The starting design is a 93-residue minibinder that lies across a strand and the neighbouring helical surface of the bacterial chromosome segregation protein ParM.

Target sequence: MRLSGVQKDVLFVLYGLAERQLAGPFPAMQLFSILNKGRLQPVADTNFRRSCHTLNRHGLLSKYRDNQSLMLAFGLTEAGLEIAREVYHKRLTEME

Starting design: QRLNRRLSRAERRRLLRRFYEALLEDAEAFRNMRGLFSFVPVDDDDDDDDDEASSIASFIRFYRRILRNRGISEAFRAFLREEIASLERLAAQ

This is the structural model for those sequences.
Amino acid sequence: MRLSGVQKDVLFVLYGLAERQLAGPFPAMQLFSILNKGRLQPVADTNFRRSCHTLNRHGLLSKYRDNQSLMLAFGLTEAGLEIAREVYHKRLTEME
Amino acid sequence: QRLNRRLSRAERRRLLRRFYEALLEDAEAFRNMRGLFSFVPVDDDDDDDDDEASSIASFIRFYRRILRNRGISEAFRAFLREEIASLERLAAQ
Repeated sequence: MRLSGVQKDVLFVLYGLAERQLAGPFPAMQLFSILNKGRLQPVADTNFRRSCHTLNRHGLLSKYRDNQSLMLAFGLTEAGLEIAREVYHKRLTEME
Repeated sequence: QRLNRRLSRAERRRLLRRFYEALLEDAEAFRNMRGLFSFVPVDDDDDDDDDEASSIASFIRFYRRILRNRGISEAFRAFLREEIASLERLAAQ
């Protein structure tokens, strides 16, 4: 499966959160904020939304809404976790 | 009742922005983020927080649910109480 840079960024962030005991659905706007933290050129909101939608359609993310506020959230599926792990470790290797 | 009034798109956007900013600034609430929400799986095509109609009552219930959580700071509690009061005032207009 071929993934865009932004799609890889989303998977990387969600994997890092899972490693820090924050696995499961995470609010979309917080993911967006984390993804853009410290970037010289932030990812556009529309590109981020499209990337999450594509990952969801590919079965790598599950989509959720809070039952009262209707706030949008995403979480890694089993398949998404496996791919995210690969992205994460590949980035660690590239840092060496 | 007036609390069943729907938030406009612009009102919802401003409310969500304030909420996410406050949540981001509160390390305790951020660490306990999963416990603040009751996420339900969805299979809709809507990928935007802004597009959903929600009532003032729904947000007040959401904030009151969070206020029952022991994993948030007093500063975040104060923020939520102010937001509830503001929503009640909006509904009275």

Binder residues 38 to 42 pair, backbone to backbone, with target Lys63 to Asn67. The binder's first and third helices converge on target Met71, its second helix meets the stretch around target Pro27, and an acidic loop reaches target Lys63 and Arg65. Every structure and binding outcome described here is a computational prediction rather than a measurement. Each trial alters the best design so far, called the parent.

## Trial 1: p.Val42Pro and p.Arg65Glu

Binder Val42 forms a backbone hydrogen bond with target Lys63 and rests against Lys63 to Arg65, while the binder's own Arg65 forms a salt bridge with target Asp66 and a hydrogen bond with Asn67. With p.Val42Pro and p.Arg65Glu, predicted affinity falls sharply, and the parent stays.

The variant cannot be placed reliably. Proline lacks the amide hydrogen used in strand pairing, and glutamate may repel target Asp66, so either could be responsible.

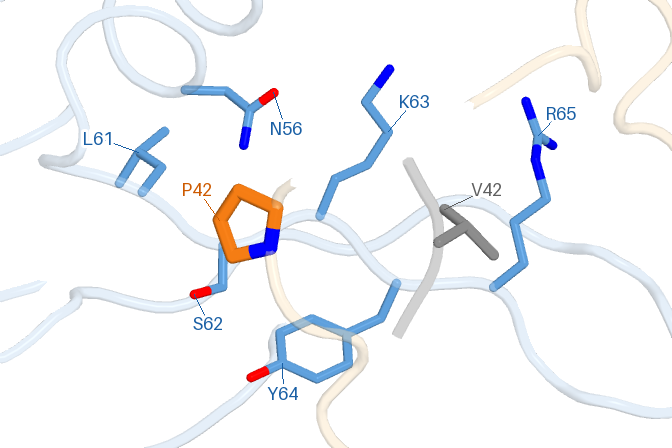
The p.Val42Pro site, overlaid on the parent's pose, with the old side chain gray, the new one orange and target residues, including Lys63 to Arg65, blue. The close-ups each come from a single predicted structure, whose polar contacts are dashed; the text follows the consensus of the predictions, so the two can differ.

## Trial 2: p.Arg34Gln

Binder Arg34, in the second helix, hydrogen-bonds to the backbone of target Ala23. The p.Arg34Gln substitution boosts predicted affinity, and the variant becomes the parent.

Gln34 bonds to the backbone of target Leu22, Ala23 and Pro25 and leans on Leu22. Its shorter side chain, able both to donate and to accept hydrogen bonds, probably fits this loop better.

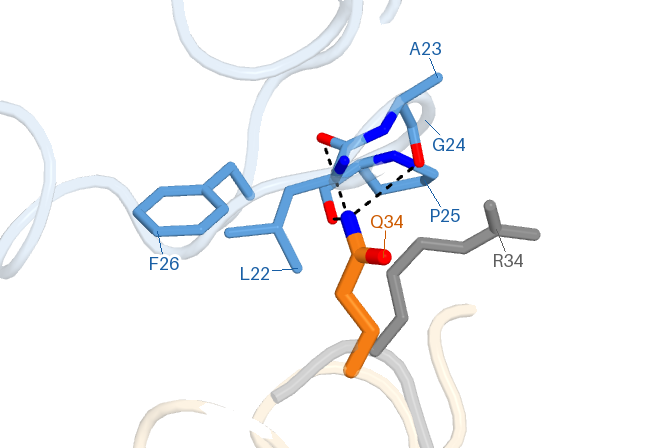
The p.Arg34Gln site beside target Leu22 to Phe26.

## Trial 3: p.Phe62Thr

Binder Phe62, in the third helix, sits against target Asp66, Ser69 and Met71, and its backbone bonds to Gln68. Predicted binding by the p.Phe62Thr variant trails far behind that of the parent, which is kept.

Thr62 only grazes target Ser69 and Met71, and binder Gln34 loses its bonds to target Ala23 and Pro25. Threonine seems too small to fill the ring's place.

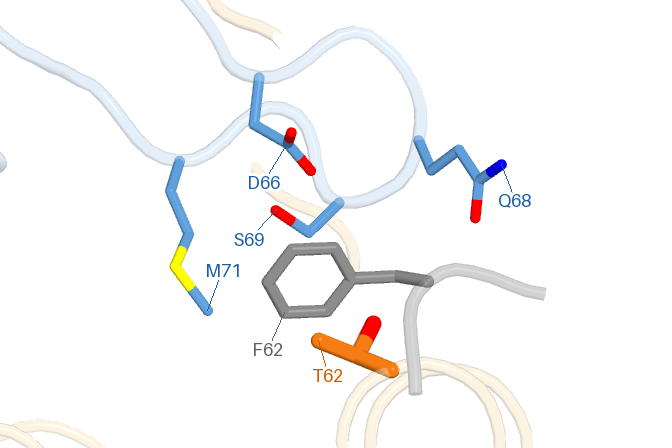
The p.Phe62Thr site with target Asp66, Gln68, Ser69 and Met71.

## Trial 4: p.Phe62Tyr

Here a hydroxyl is added to the same binder ring, amid target Asp66, Ser69 and Met71. Modelling suggests that, upon p.Phe62Tyr, the binder loses much of its affinity, so Phe62 remains.

Tyr62 still meets target Ser69 and Met71, but the binder shifts, and its Leu16 and Tyr20 come away from Met71. The site apparently has little room for a polar tip.

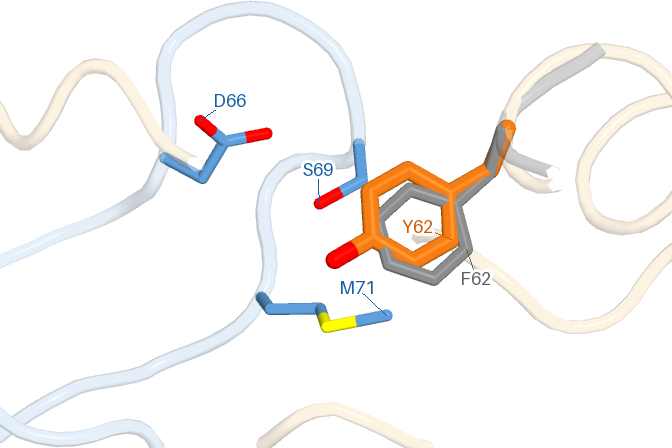
The p.Phe62Tyr site with target Asp66, Ser69 and Met71, the parent overlaid on the new pose.

## Trial 5: p.Asp48Gln

Binder Asp48, in the acidic loop, makes only glancing contact with target His53 and Arg65. With p.Asp48Gln, computed affinity falls, and the substitution is dropped.

Gln48 finds no lasting partner, and binder Gln34 loses its bond to target Ala23. Weaker attraction to a basic patch is possible, but the local contacts do not explain the result.

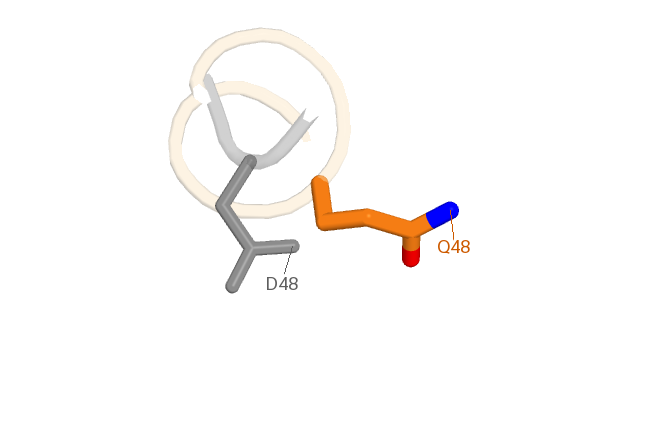
The p.Asp48Gln site, with no target residue near enough to draw.

## Trial 6: p.Gln34Asp and p.Phe62Leu

Binder Gln34 holds the target backbone at Leu22, Ala23 and Pro25, while binder Phe62 covers target Asp66, Ser69 and Met71. Together, p.Gln34Asp and p.Phe62Leu severely compromise predicted affinity, and neither is kept.

Asp34 has no stable contact and Leu62 merely brushes target Met71, although binder Asp47 gains a salt bridge to target Arg57. Aspartate's side chain cannot donate to backbone carbonyls, and leucine lacks a flat face; both may contribute.

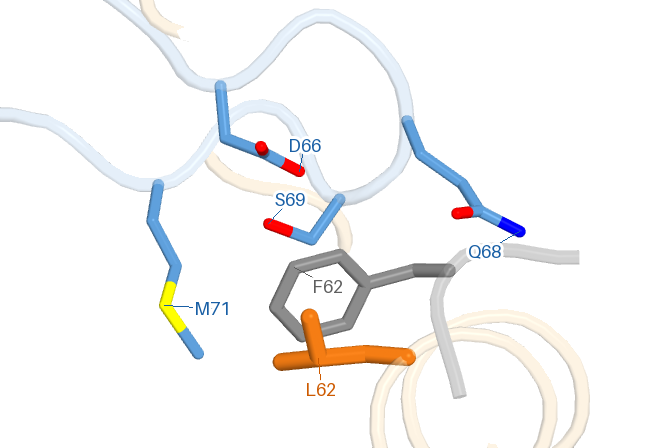
The p.Phe62Leu site with target Asp66, Gln68, Ser69 and Met71.

## Trial 7: p.Leu16Glu and p.Ser38Arg

Binder Leu16, in the first helix, touches target Met29 and Met71, and binder Ser38 bonds through its backbone to target Asp66 and Asn67. Predicted binding by the variant with p.Leu16Glu and p.Ser38Arg surpasses that of the parent, and both are carried forward.

Glu16 stays against target Met71 and forms a salt bridge with Arg49, while Arg38 preserves the backbone bonds. The new charge pair is a plausible cause, although neither substitution is tested alone.

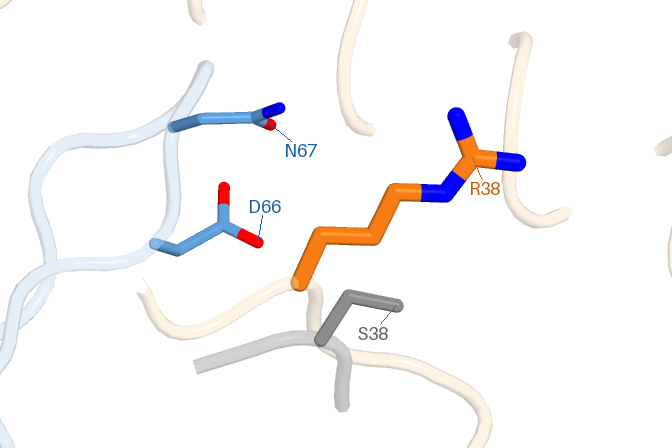
The p.Ser38Arg site with target Asp66 and Asn67.

## Trial 8: p.Glu16Leu and p.Phe39Ser

Binder Glu16 engages target Arg49 and Met71. Phe39, on the binder's strand, nestles among target Pro25, Pro27, Tyr64, Arg65, Asp66 and Ala73. Modelling suggests that, upon p.Glu16Leu and p.Phe39Ser, the binder loses a great deal of affinity, and the parent stands.

No dependable binding mode emerges. Since earlier designs dock with Leu16, removal of the Phe39 ring is the likelier cause.

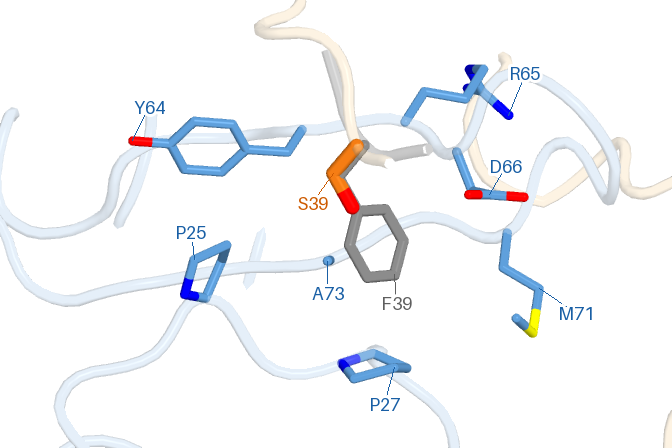
The p.Phe39Ser site among target residues including Pro25, Pro27, Tyr64 and Ala73.

## Trial 9: p.Val42Ser

Binder Val42 lies along target Lys63 to Arg65, sharing a backbone bond with Lys63. With p.Val42Ser, predicted affinity stays about where it was, and the parent is retained.

Ser42 makes the same contacts, suggesting that the backbone matters more here than a hydrophobic side chain.

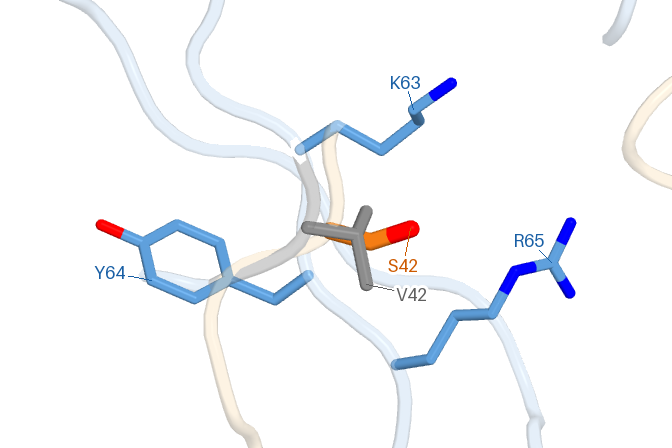
The p.Val42Ser site with target Lys63, Tyr64 and Arg65.

## Trial 10: p.Phe39Arg and p.Val40Gln

Binder Phe39 occupies the hollow by target Pro25, Pro27 and Tyr64. Its neighbour Val40 pairs with the backbone of target Arg65 and touches Asn67. The p.Phe39Arg and p.Val40Gln substitutions greatly compromise predicted affinity and are discarded.

The model yields no trustworthy placement. A charged side chain probably suits the largely nonpolar hollow poorly, and losing strand-favouring valine may add to the cost.

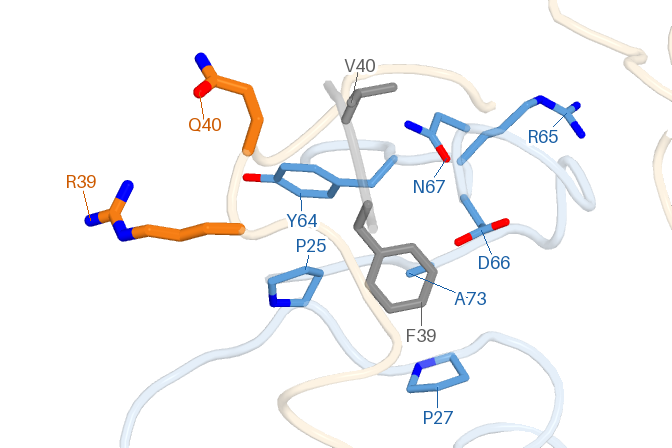
The p.Phe39Arg and p.Val40Gln sites, overlaid on the parent's pose, with target Pro25, Pro27, Tyr64 to Asn67 and Ala73.

## Trial 11: p.Phe39Gly and p.Asp47Asn

Binder Phe39 spans the target's prolines and strand, whereas binder Asp47 only skims target His53 and Arg57. Predicted binding with p.Phe39Gly and p.Asp47Asn falls far short of the parent's, and neither is adopted.

Again the binder's position is unresolved. Glycine would empty the hollow and loosen the strand, which seems the main problem, though the lost charge may matter too.

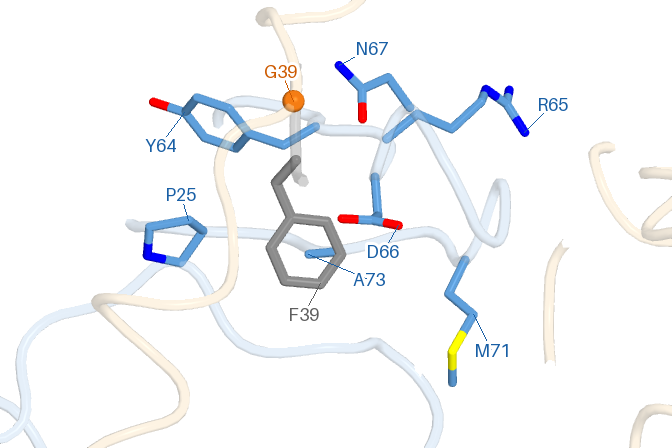
The p.Phe39Gly site with target residues including Pro25, Tyr64 and Ala73.

## Trial 12: p.Phe39Tyr and p.Asp48Gln

Binder Phe39 fills the same hollow, and in this parent binder Asp48 forms a salt bridge with target Arg57. Modelling suggests that, upon p.Phe39Tyr and p.Asp48Gln, the binder roughly retains its affinity. The parent is unchanged.

Tyr39 keeps the ring's contacts except target Pro27, while Gln48 scarcely reaches target Arg65. An aromatic ring appears to satisfy position 39. Because p.Asp48Gln alone is unfavourable in trial 5, either its cost depends on the parent or tyrosine offsets it.

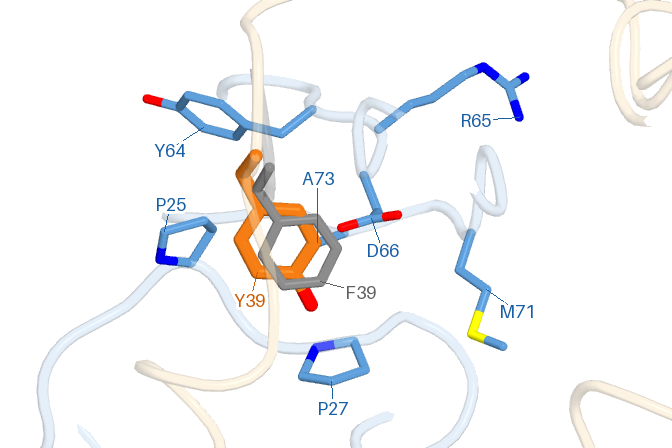
The p.Phe39Tyr site with target residues including Pro25, Pro27, Tyr64 and Ala73.

## Trial 13: p.Phe37Leu

Binder Phe37, in the loop before the strand, lies against target Pro27, Asp66 and Met71. With p.Phe37Leu, predicted affinity falls, so phenylalanine stays.

Leu37 touches target Pro27 and Asp66 but not Met71, and binder Phe39 loses contact with target Asp66. The larger ring probably fills this junction better and supports its neighbour.

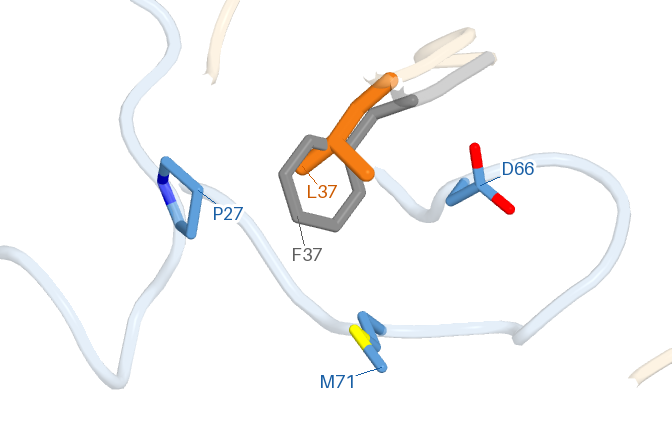
The p.Phe37Leu site with target Pro27, Asp66 and Met71.

## Trial 14: p.Tyr20Ala and p.Ser54Pro

Binder Tyr20, in the first helix, rests on target Met29, Gln30 and Ser33. Binder Ser54, in the loop before the third helix, bonds to the backbone of target Ser69. Together, p.Tyr20Ala and p.Ser54Pro boost predicted affinity, giving a new parent.

Ala20 still touches target Met29 and Gln30 and bonds to Gln30 through its backbone, while Pro54 settles against target Ser69 and Leu70. Binder Leu23 now reaches target Gln30, and binder Phe30 reaches target Leu17 and Leu22, although the salt bridge from binder Glu16 is lost. Alanine may let the helices approach more closely, and proline may stiffen the loop; their contributions cannot be separated.

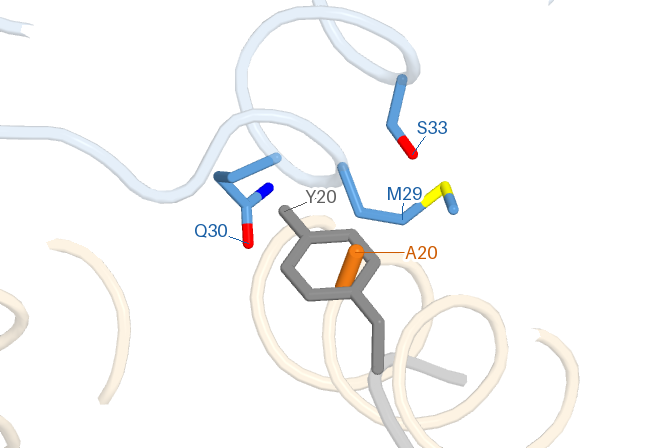
The p.Tyr20Ala site with target Met29, Gln30 and Ser33.

## Trial 15: p.Ser58Thr

Binder Ser58, in the third helix, bonds to the backbone of target Gln68. Predicted binding by the p.Ser58Thr variant resembles that of the parent, which is kept.

Thr58 and binder Phe62 both exchange hydrogen bonding to target Gln68 for packing against it, apparently an even trade.

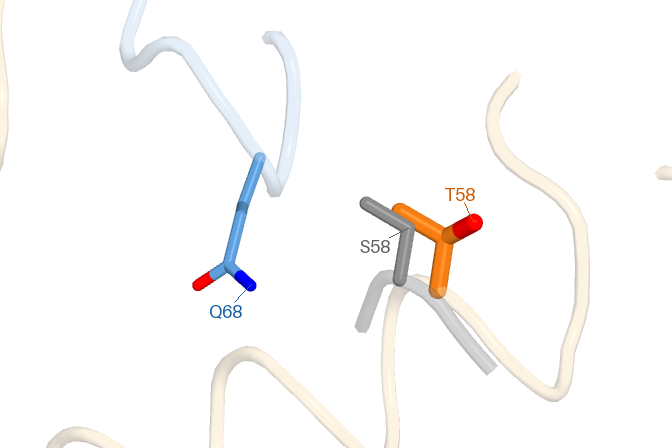
The p.Ser58Thr site with target Gln68.

## Trial 16: p.Arg38His and p.Val42Ile

Binder Arg38 bonds through its backbone to target Asp66 and Asn67 and leans on Asn67, while binder Val42 lies along target Lys63 to Arg65. Modelling suggests that, upon p.Arg38His and p.Val42Ile, the binder keeps about the same affinity, and neither is carried forward.

His38 no longer leans on target Asn67, but both positions preserve their backbone bonds, which probably explains the tolerance.

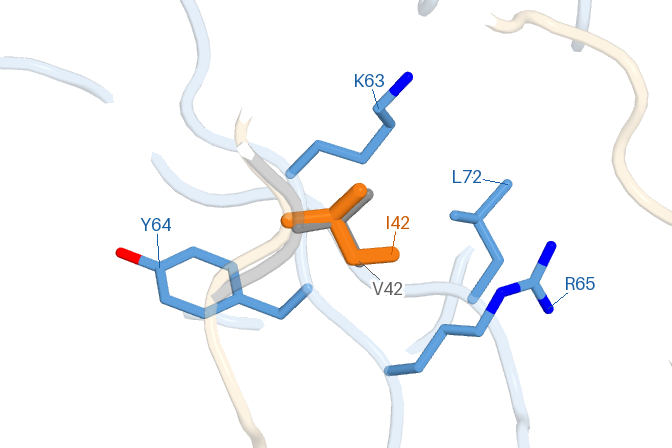
The p.Val42Ile site with target Lys63, Tyr64, Arg65 and Leu72.

## What ParM asks of a binder

The best design is that of trial 14, carrying p.Leu16Glu, p.Tyr20Ala, p.Arg34Gln, p.Ser38Arg and p.Ser54Pro. It is predicted to bind far better than the start, with a confidently modelled interface.

Final design: QRLNRRLSRAERRRLERRFAEALLEDAEAFRNMQGLFRFVPVDDDDDDDDDEAPSIASFIRFYRRILRNRGISEAFRAFLREEIASLERLAAQ

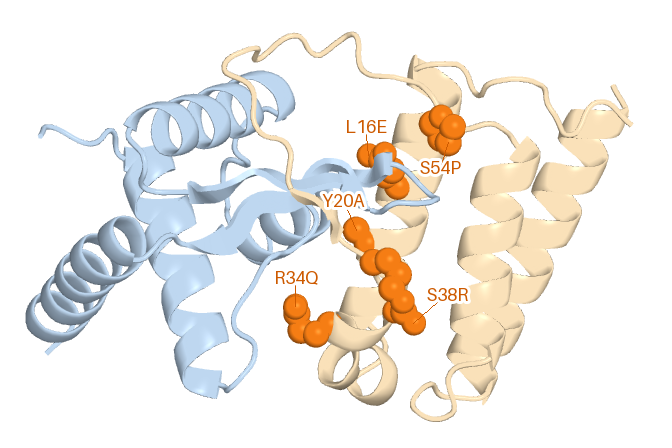
The final complex, with the target pale blue, the binder pale orange and side chains that differ from the start as orange spheres.

The predictions favour a binder that pairs its backbone with target Lys63 to Asn67 and anchors that pairing with aromatic rings. In the binder, position 39 takes phenylalanine or, seemingly, tyrosine, position 37 prefers phenylalanine to leucine, and position 62 does best with phenylalanine. Positions 38 and 42 act mainly through their backbones and allow some variety.

Around this core, the models favour glutamine at binder position 34, where it bonds to the target's loop backbone. Glu16 with Arg38, and Ala20 with Pro54, are supported only as pairs. The binder's acidic loop complements target Arg57, Lys63 and Arg65 and is probably best left acidic.

The predictions argue against small or charged residues at binder position 39, and against threonine or tyrosine at 62. Proline at 42, glutamate at 65, aspartate at 34 and leucine at 62 also warrant caution, although each appears only alongside another substitution.